# A nanobody against the acetolactate synthase small subunit from Pyrobaculum

The nanobody covers a face of the target built mostly from β-strands, with neighbouring loops and one helical residue completing the patch. The target is the small subunit of acetolactate synthase, or one domain of it; in this enzyme family, which makes branched-chain amino acid precursors, the small subunit is regulatory. Structures and changes in binding alike were computed with a structure prediction model, not measured in the laboratory. Residues are numbered sequentially along each chain, not by an antibody scheme.

Target sequence: MWRISAILPKSLDGLGRLVAITRRAKVEVLKMTVTTNDMRTYNVVLEIRGEPDEVNWLVAKLDKLPEILSIEQINIGP

Starting nanobody sequence: QVQLQESGGGLVQPGGSLRLSCTASESLKKFTAMGWYRQISGKERELVARIFNYKGVTDYSDSVKGRFTITRDNTKNTVYLQMNSLKRGDTAVYYCNAEEIKGFEVEQIWGQGTQVTVSS

Modelled complex:
């Protein structure tokens, strides 16, 4: 199981693109949170189940979005 | 515990320049972002400038765009704010800030603040 943490500008268009890319990944989304602490950015956290190659593909695709200010992935176990 | 030490504040005339520095007790690469907020007397603390570590993208408030520049030096664990063309409205306490993602939360770490006064 994996956690992906991304920061992007506070924009529904950018959030929509993140979701659209995630939909194309062959992963199971178990939890998604979207929060803002500064009214300027969204902090998006995904907990997902998937093969390492599919998770790496998802992170690489999200990273190509010009909106992505920060992104990381962490293996959080089974 | 991470600590942030600001320096460089002071008194300056309108149109003048100041450079603020903020040194972290840990590597800057551990933070998602670092930057500067300010508190103008009688107002809430507001973003001035922020740099995101991952891609080096900067975020400026509209009131300082074109006048202020944020930079970082990872070898010195230091972030700088170059403030040019200062206006009386820039008078405030300036706080260094670091952001770190902790699970589902964004944690904020604050310096003690440094006064910037723009007056003739």
């Amino acid at each position: 199981m994996w956690r992906i943490s991304a920061i992007l500008p506070k924009s529904l268009d950018g959030l929509g693109r993140l979701v659209a890319i995630t939909r194309r990944a062959k992963v199971e989304v178990l939890k998604m949170t979207v929060t803002t602490n500064d009214m300027r950015t969204y902090n998006v956290v995904l907990e997902i189940r998937g093969e390492p190659d599919e998770v790496n593909w998802l992170v690489a695709k999200l990273d190509k979005l010009p909106e992505i200010l920060s992104i990381e992935q962490i293996n959080i176990g089974p | 515990q991470v600590q942030l030490q600001e320096s460089g504040g002071g008194l300056v005339q309108p149109g003048g320049s100041l450079r603020l520095s903020c040194t972290a007790s840990e590597s800057l690469k551990k933070f998602t972002a670092m930057g500067w907020y300010r508190q103008i007397s009688g107002k809430e603390r507001e973003l001035v400038a922020r740099i995101f570590n991952y891609k080096g993208v900067t975020d400026y408030s509209d009131s300082v765009k074109g006048r202020f520049t944020i930079t970082r030096d990872n070898t010195k664990n230091t972030v700088y704010l170059q403030m040019n063309s200062l206006k009386r409205g820039d008078t405030a306490v300036y706080y260094c800030n670091a952001e770190e993602i902790k699970g589902f939360e964004v944690e904020q770490i604050w310096g003690q603040g440094t006064q910037v006064t723009v007056s003739s």

The covered surface is mixed. Target residues Ile7, Leu69 and Ile71 offer greasy contacts, Val45 lies among the polar and charged residues Lys31, Thr33 and Glu47, and Asp38, Arg40 and Asp63 carry charge. In the starting model, binder CDR3 residues Ile101, Phe104 and Val106 lay on the strands. In CDR2, Arg50 paired with target Asp38, Lys55 with target Asp63 and Asp59 with target Arg40, while Phe52, Tyr54 and Val57 packed nearby. The framework residues Leu47 and Tyr60 also met target Arg40.

## CDR3 position 101 on the strands

The first mutant carried I101F, in CDR3, and was a better predicted binder than the starting design. Ile101 had packed on target Ser5 and Ile7; Phe101 kept both and added Ala6, Ser70 and Glu72. Binder Thr32 moved its packing from target Ile7 to Ser70 and gained a backbone hydrogen bond there, and the backbone of Phe104 gained one to target Asn43. The larger aromatic side chain probably helped by covering more of the surface. I101F was carried forward as the running best.

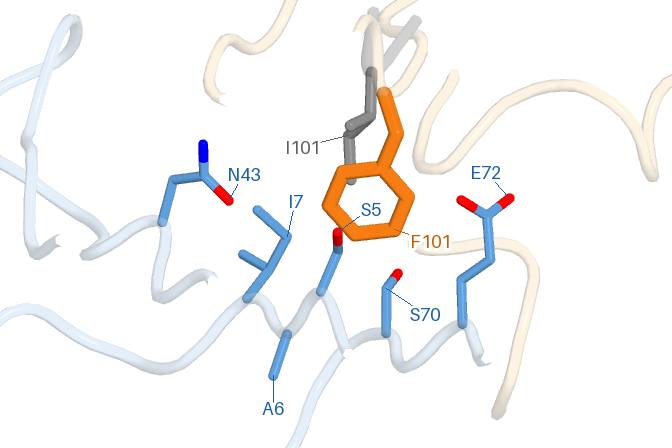
Close-up of I101F, with the old side chain in gray, the new one in orange and target residues Ser5, Ala6, Ile7, Asn43, Ser70 and Glu72 in blue. The close-ups each come from a single predicted structure, whose polar contacts are dashed; only those that persist from model to model count as bonds in the text.

## CDR2 charges at positions 55 and 59

K55I, in CDR2, was predicted to be severely damaging compared with the running best. Lys55 had made side-chain hydrogen bonds to the backbone of target Asp63, Leu65 and Ile68. The model did not place the mutant reliably, so its new contacts cannot be read. Isoleucine has neither the charge nor the hydrogen-bonding ability of lysine, which may explain the large loss. The mutation was not kept.

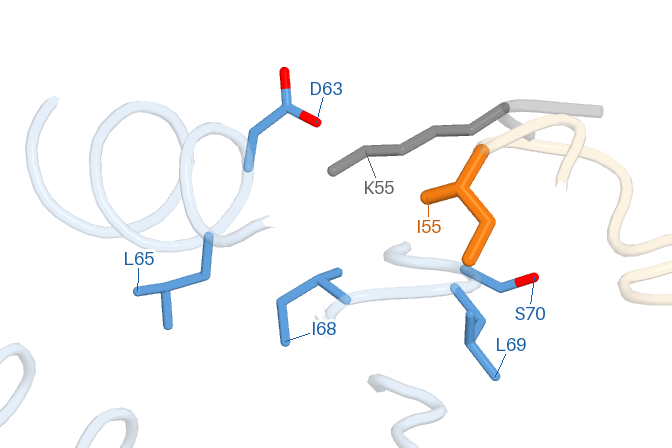
Close-up of K55I, laid onto the earlier design's pose, with target residues Asp63, Leu65, Ile68, Leu69 and Ser70.

D59G, also in CDR2, was another far poorer predicted binder. Asp59 had formed a salt bridge with target Arg40. Glycine has no side chain with which to replace it, a likely reason for the drop, although the mutant's own placement was again too uncertain to interpret. The running best stayed as it was.

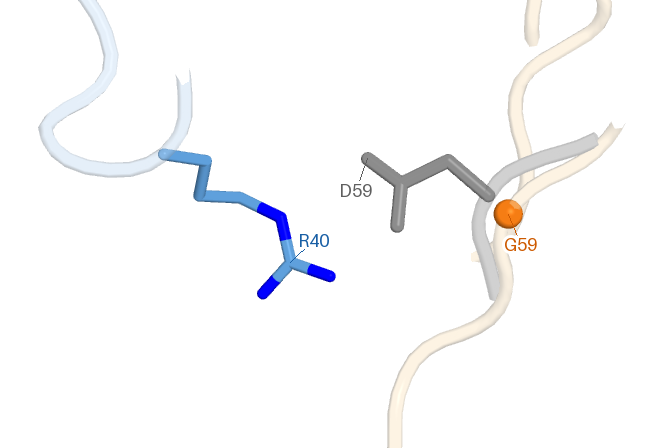
Close-up of D59G, laid onto the earlier design's pose, with target residue Arg40.

## CDR3 positions 104 and 101

F104W, in CDR3, was predicted to be tolerated, with essentially no change from the running best. Both Phe104 and Trp104 packed on target Lys31, Thr33, Val45 and Glu47, and both made the backbone hydrogen bond to target Asn43. One large aromatic side chain seems able to stand in for the other here. With no gain, the mutation was not carried forward.

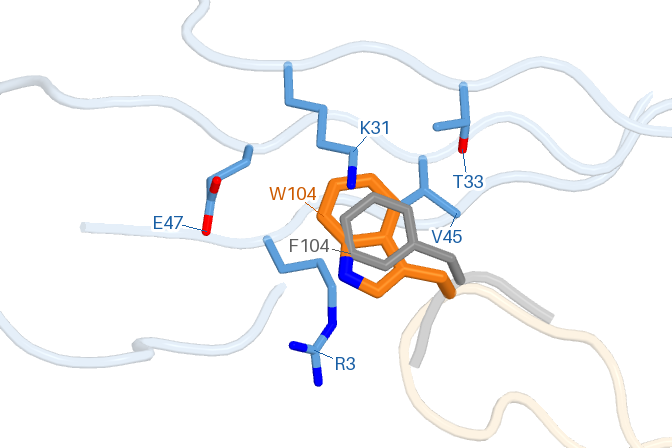
Close-up of F104W, with target residues Arg3, Lys31, Thr33, Val45 and Glu47.

F104M was likewise neutral by prediction. Met104 still packed on target Lys31, Thr33 and Val45 and kept the backbone bond to Asn43; only the packing on Glu47 disappeared. A sizeable nonpolar side chain, aromatic or not, may therefore be enough at this position. Phe104 was retained.

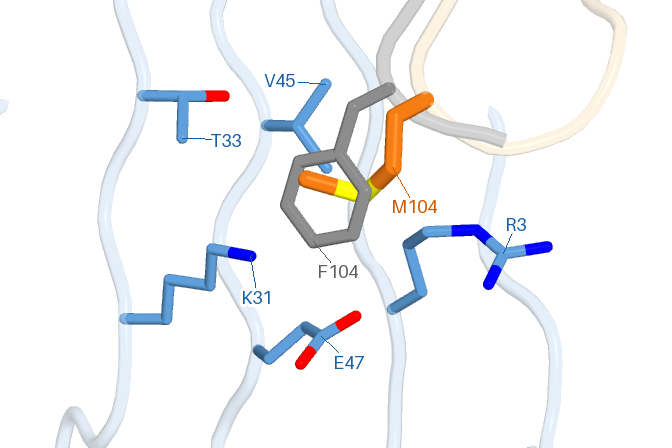
Close-up of F104M, with target residues Arg3, Lys31, Thr33, Val45 and Glu47.

F101M, at the CDR3 position already changed once, made a poorer predicted binder than the running best. Phe101 had packed on target Ser5, Ala6, Ile7, Ser70 and Glu72. Met101 kept Ser5 and Ile7 and added Asn43, but the other three were lost, as were both contacts of binder Thr32 with target Ser70. Methionine is nonpolar but not aromatic, and it probably covered this patch less fully. Phe101 stayed in the running best.

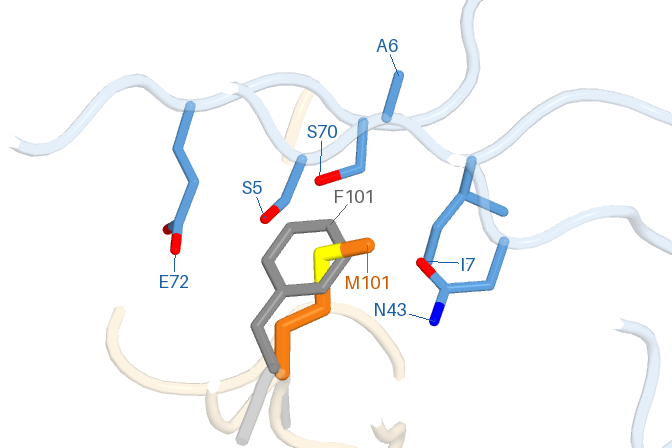
Close-up of F101M, with target residues Ser5, Ala6, Ile7, Asn43, Ser70 and Glu72.

## CDR2 positions 52, 50 and 54

F52L, in CDR2, was predicted to be heavily damaging. Phe52 had packed on target Leu69. Leucine is also greasy but smaller and not aromatic, so lost bulk may be part of the cause; the mutant was not placed dependably enough to show what replaced the contact. The mutation was dropped.

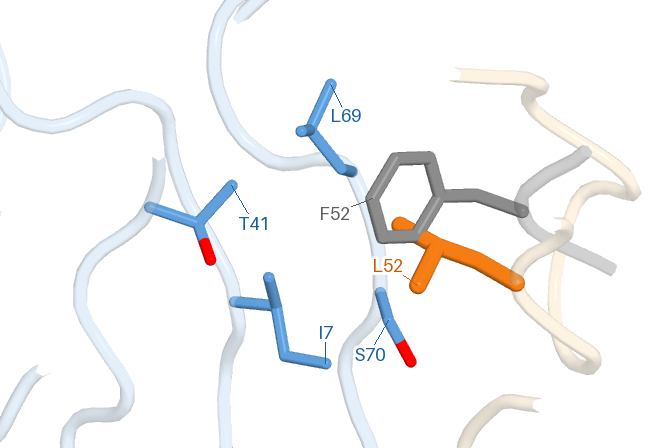
Close-up of F52L, with target residues Ile7, Thr41, Leu69 and Ser70.

R50Y, in the same loop, also fell far behind the running best as a predicted binder. Arg50 had formed a salt bridge with target Asp38, despite lying close to the like charge of target Arg40. Tyrosine is neutral at ordinary pH and cannot restore that charge pair, a plausible reason for the loss. The mutant's placement was uncertain, and Arg50 remained.

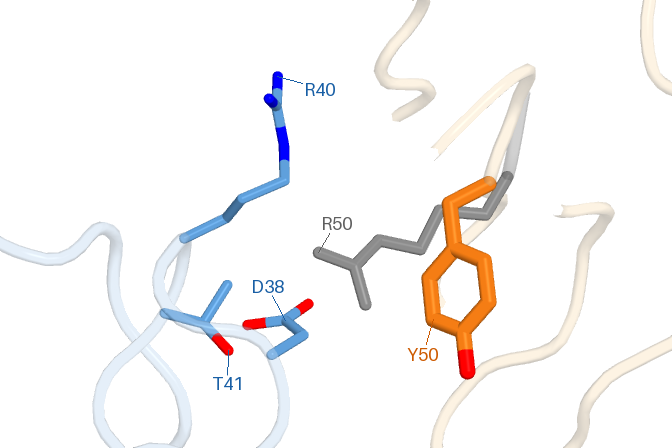
Close-up of R50Y, with target residues Asp38, Arg40 and Thr41.

Y54H, two residues along from Phe52, was predicted to be advantageous. Both Tyr54 and His54 made a hydrogen bond to target Asp63 and packed on Asp63, Ser70 and Ile71. The histidine gave up packing on target Leu69, and the backbone bond from binder Thr32 to target Ser70 was lost. Since the listed changes are all losses, the contacts do not explain the improvement. His54 joined Phe101 in the running best.

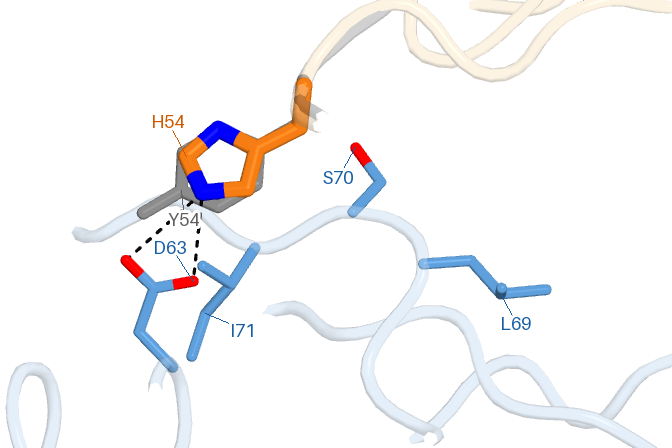
Close-up of Y54H, with target residues Asp63, Leu69, Ser70 and Ile71.

F52L was then tested again, now beside His54, and was once more predicted to be highly damaging. The starting contact was the same, Phe52 on target Leu69, and the mutant again lacked a dependable placement. The change at position 54 had not made leucine acceptable at 52, which is consistent with a need for the larger aromatic ring. Phe52 stayed.

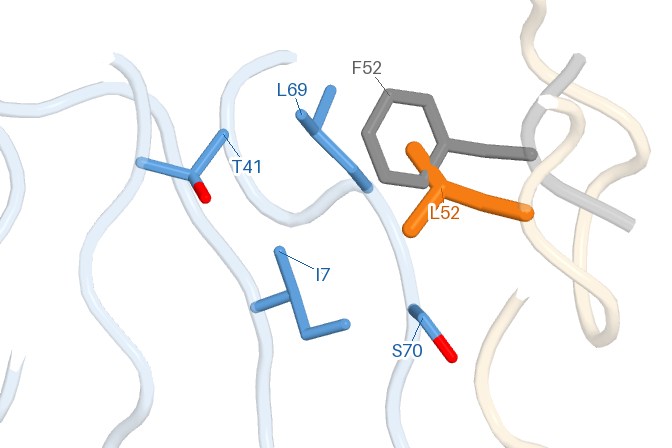
Close-up of F52L in the background containing His54, with target residues Ile7, Thr41, Leu69 and Ser70.

## Positions 104, 52 and 103 around the strands

F104T, in CDR3, was a poorer predicted binder than the running best. Thr104 kept packing on target Thr33 and Val45 but lost Lys31, Glu47 and the backbone bond to Asn43. Nearby, Phe52 gained target Ile7, while Phe101 exchanged Ala6 and Glu72 for Asn43 and Val45. Threonine is smaller and more polar than the phenylalanine, tryptophan and methionine tried here, and probably fills the site less well. Phe104 was kept.

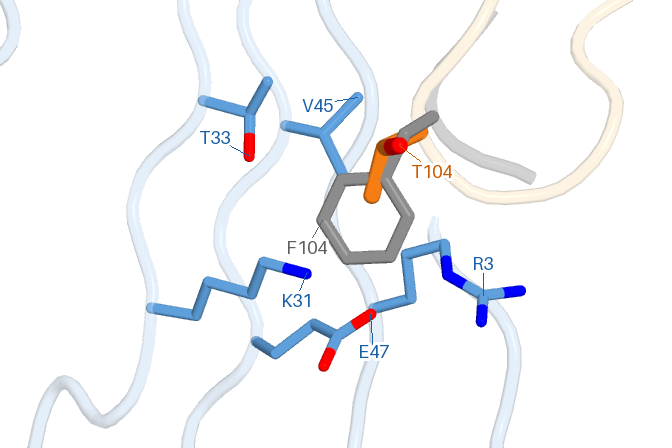
Close-up of F104T, with target residues Arg3, Lys31, Thr33, Val45 and Glu47.

F52M, back in CDR2, was predicted to be strongly damaging. Met52 kept the packing on target Leu69 and even added Ile7. Elsewhere, however, Phe101 lost target Ala6 and Glu72 while gaining Asn43 and Val45, and the backbone bond from Phe104 to target Asn43 vanished. Greasy contact alone thus did not preserve the prediction; the missing aromatic ring may matter. The running best did not change.

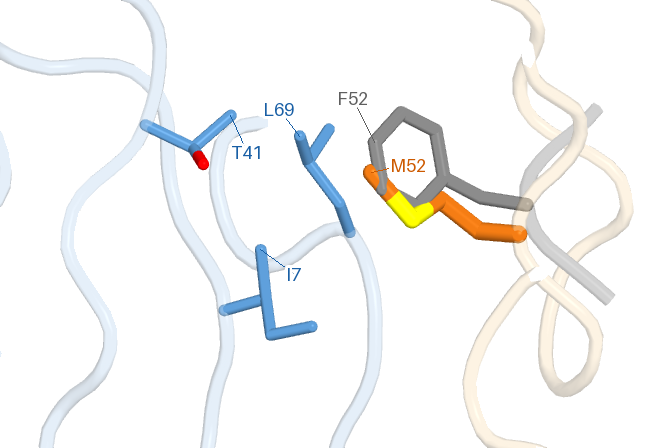
Close-up of F52M, with target residues Ile7, Thr41 and Leu69.

G103L, in CDR3, was predicted to be damaging. Gly103 had only marginal contact with target Arg3, Ser5 and Val45. Leu103 packed on Arg3, but Phe101 lost its packing on target Ser5, Ala6 and Glu72. The added bulk probably disturbed its neighbour, costing more than it supplied. Glycine was retained.

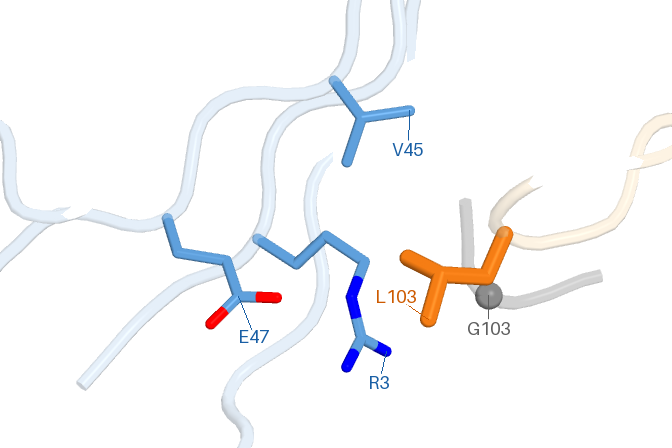
Close-up of G103L, with target residues Arg3, Val45 and Glu47.

## CDR2 positions 53, 59 and 50

N53T, in CDR2, was a better predicted binder than the running best. Neither Asn53 nor Thr53 had a lasting contact with the target. Around them, the backbone bond from binder Thr32 to target Ser70 returned and Phe101 gained packing on target Ile71, while His54 lost its packing on that same residue. These shifts are mixed and do not clearly account for the gain. Thr53 was carried forward with Phe101 and His54.

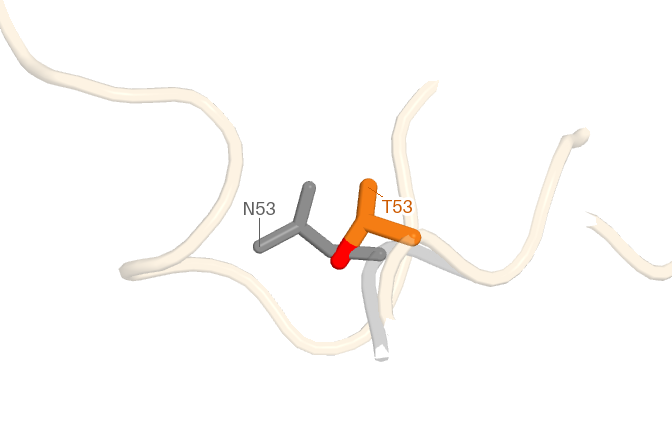
Close-up of N53T, with no target residue near enough to be drawn.

D59W was predicted to be very damaging. Asp59 had held its salt bridge with target Arg40; Trp59 packed on the same arginine but could not supply a negative charge. The backbone hydrogen bond from binder Tyr60 to Arg40 also went. Losing the charge pair probably outweighed the new packing, in keeping with the result for glycine. Asp59 stayed.

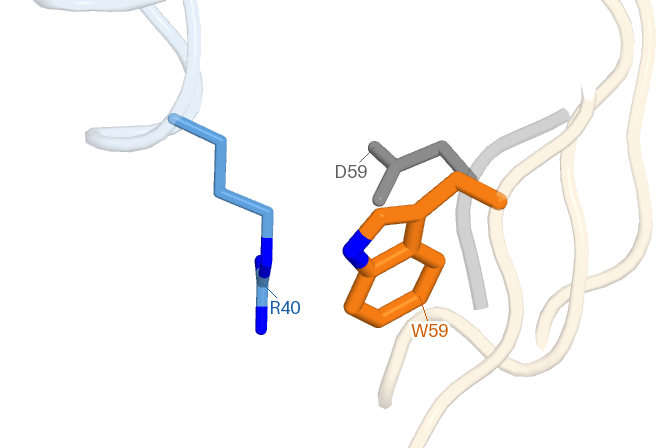
Close-up of D59W, with target residue Arg40.

R50L was also a much poorer predicted binder. Arg50 had paired with target Asp38, whereas Leu50 had no lasting target contact. Binder Glu99 now lay close to the like charge of Asp38, and the backbone bond from Tyr60 to target Arg40 and the packing of Phe101 on target Ile71 were lost. Val106 gained packing on target Asn37. Removing the positive charge beside Asp38 is the likeliest problem, and the running best kept Arg50.

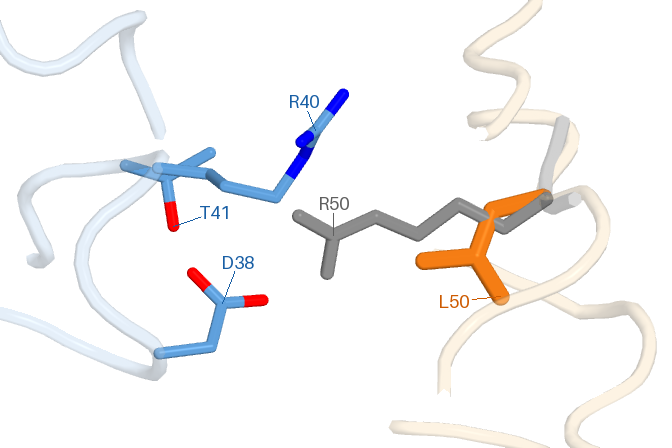
Close-up of R50L, with target residues Asp38, Arg40 and Thr41.

## Aromatic positions 101 and 52

F101A, in CDR3, was predicted to be severely damaging. Phe101 had packed on target Ser5, Ala6, Ile7, Ser70, Ile71 and Glu72; Ala101 retained only slight contact with Glu72. Both contacts of binder Thr32 with target Ser70 were lost too. The small alanine side chain probably left much of this patch uncovered. Phe101 remained.

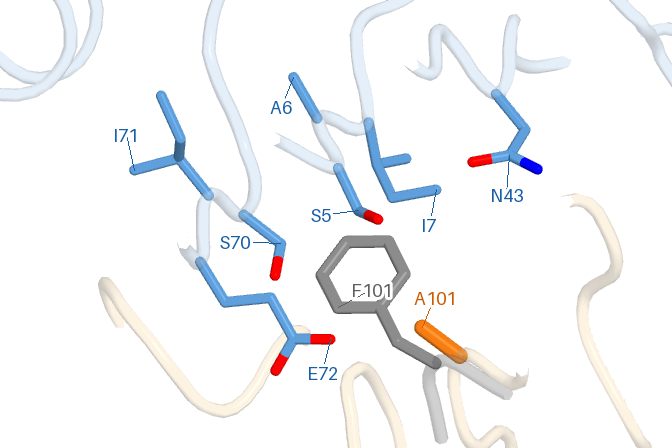
Close-up of F101A, with target residues Ser5, Ala6, Ile7, Asn43, Ser70, Ile71 and Glu72.

F52I, in CDR2, was another far poorer predicted binder. Ile52 packed on target Leu69, as Phe52 had, and also on Ile7. Arg50 gained a hydrogen bond to target Thr41, Lys55 packed on Leu69 and Phe101 on Asn43, but Thr32 lost both its contacts with target Ser70. As with methionine, extra greasy contact did not rescue the prediction, so an aromatic side chain may be what this site requires. Phe52 was kept.

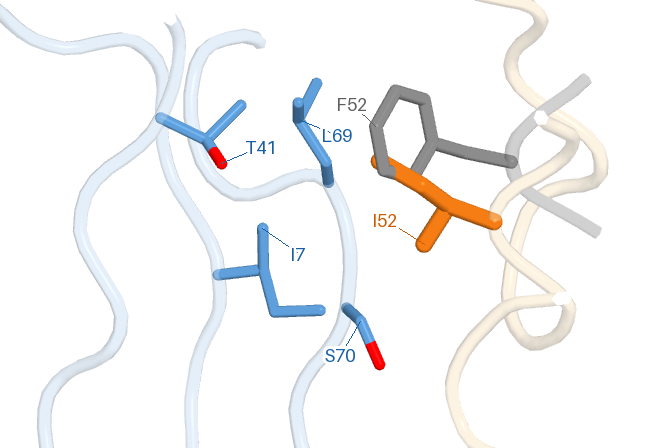
Close-up of F52I, with target residues Ile7, Thr41, Leu69 and Ser70.

## The final interface

The best design overall combined I101F, Y54H and N53T, and was a far better predicted binder than the starting nanobody. Its modelled interface was confident.

Final nanobody sequence: QVQLQESGGGLVQPGGSLRLSCTASESLKKFTAMGWYRQISGKERELVARIFTHKGVTDYSDSVKGRFTITRDNTKNTVYLQMNSLKRGDTAVYYCNAEEFKGFEVEQIWGQGTQVTVSS

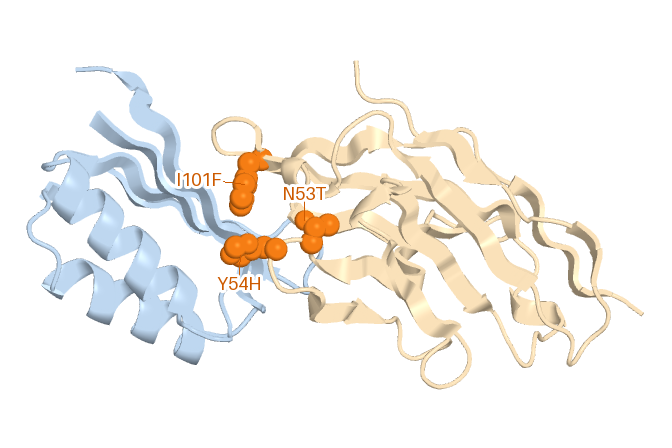
The whole final complex, with the target in pale blue, the binder in pale orange and the side chains that differ from the start as orange spheres.

## What this target wants from a binder

The predictions favor an aromatic, space-filling side chain at position 101, over target Ser5, Ala6, Ile7, Ser70, Ile71 and Glu72. Phenylalanine was predicted to be better than isoleucine, methionine and, by a wide margin, alanine. Position 52 appears stricter: leucine, isoleucine and methionine were all highly damaging by prediction, even when packing on target Leu69 survived. Position 104 is more forgiving. Phenylalanine, tryptophan and methionine were about equal, while the smaller, more polar threonine was worse.

Charge matters in CDR2. The predictions favor a positive residue at 50 facing target Asp38, a negative one at 59 facing target Arg40, and lysine at 55 near target Asp63 and the loop backbone. Arginine at 55, glutamate at 59 and lysine at 50 were not tried, so the exact residue needed is unknown. Neutral replacements at these three positions are best avoided.

Histidine at 54 and threonine at 53 were also favored, though the contacts do not show clearly why. Leucine at 103 was not, perhaps because it disturbs Phe101. A sensible design would therefore keep the broad aromatic contacts and the matched charges together, and avoid adding bulk beside them merely to gain one more contact.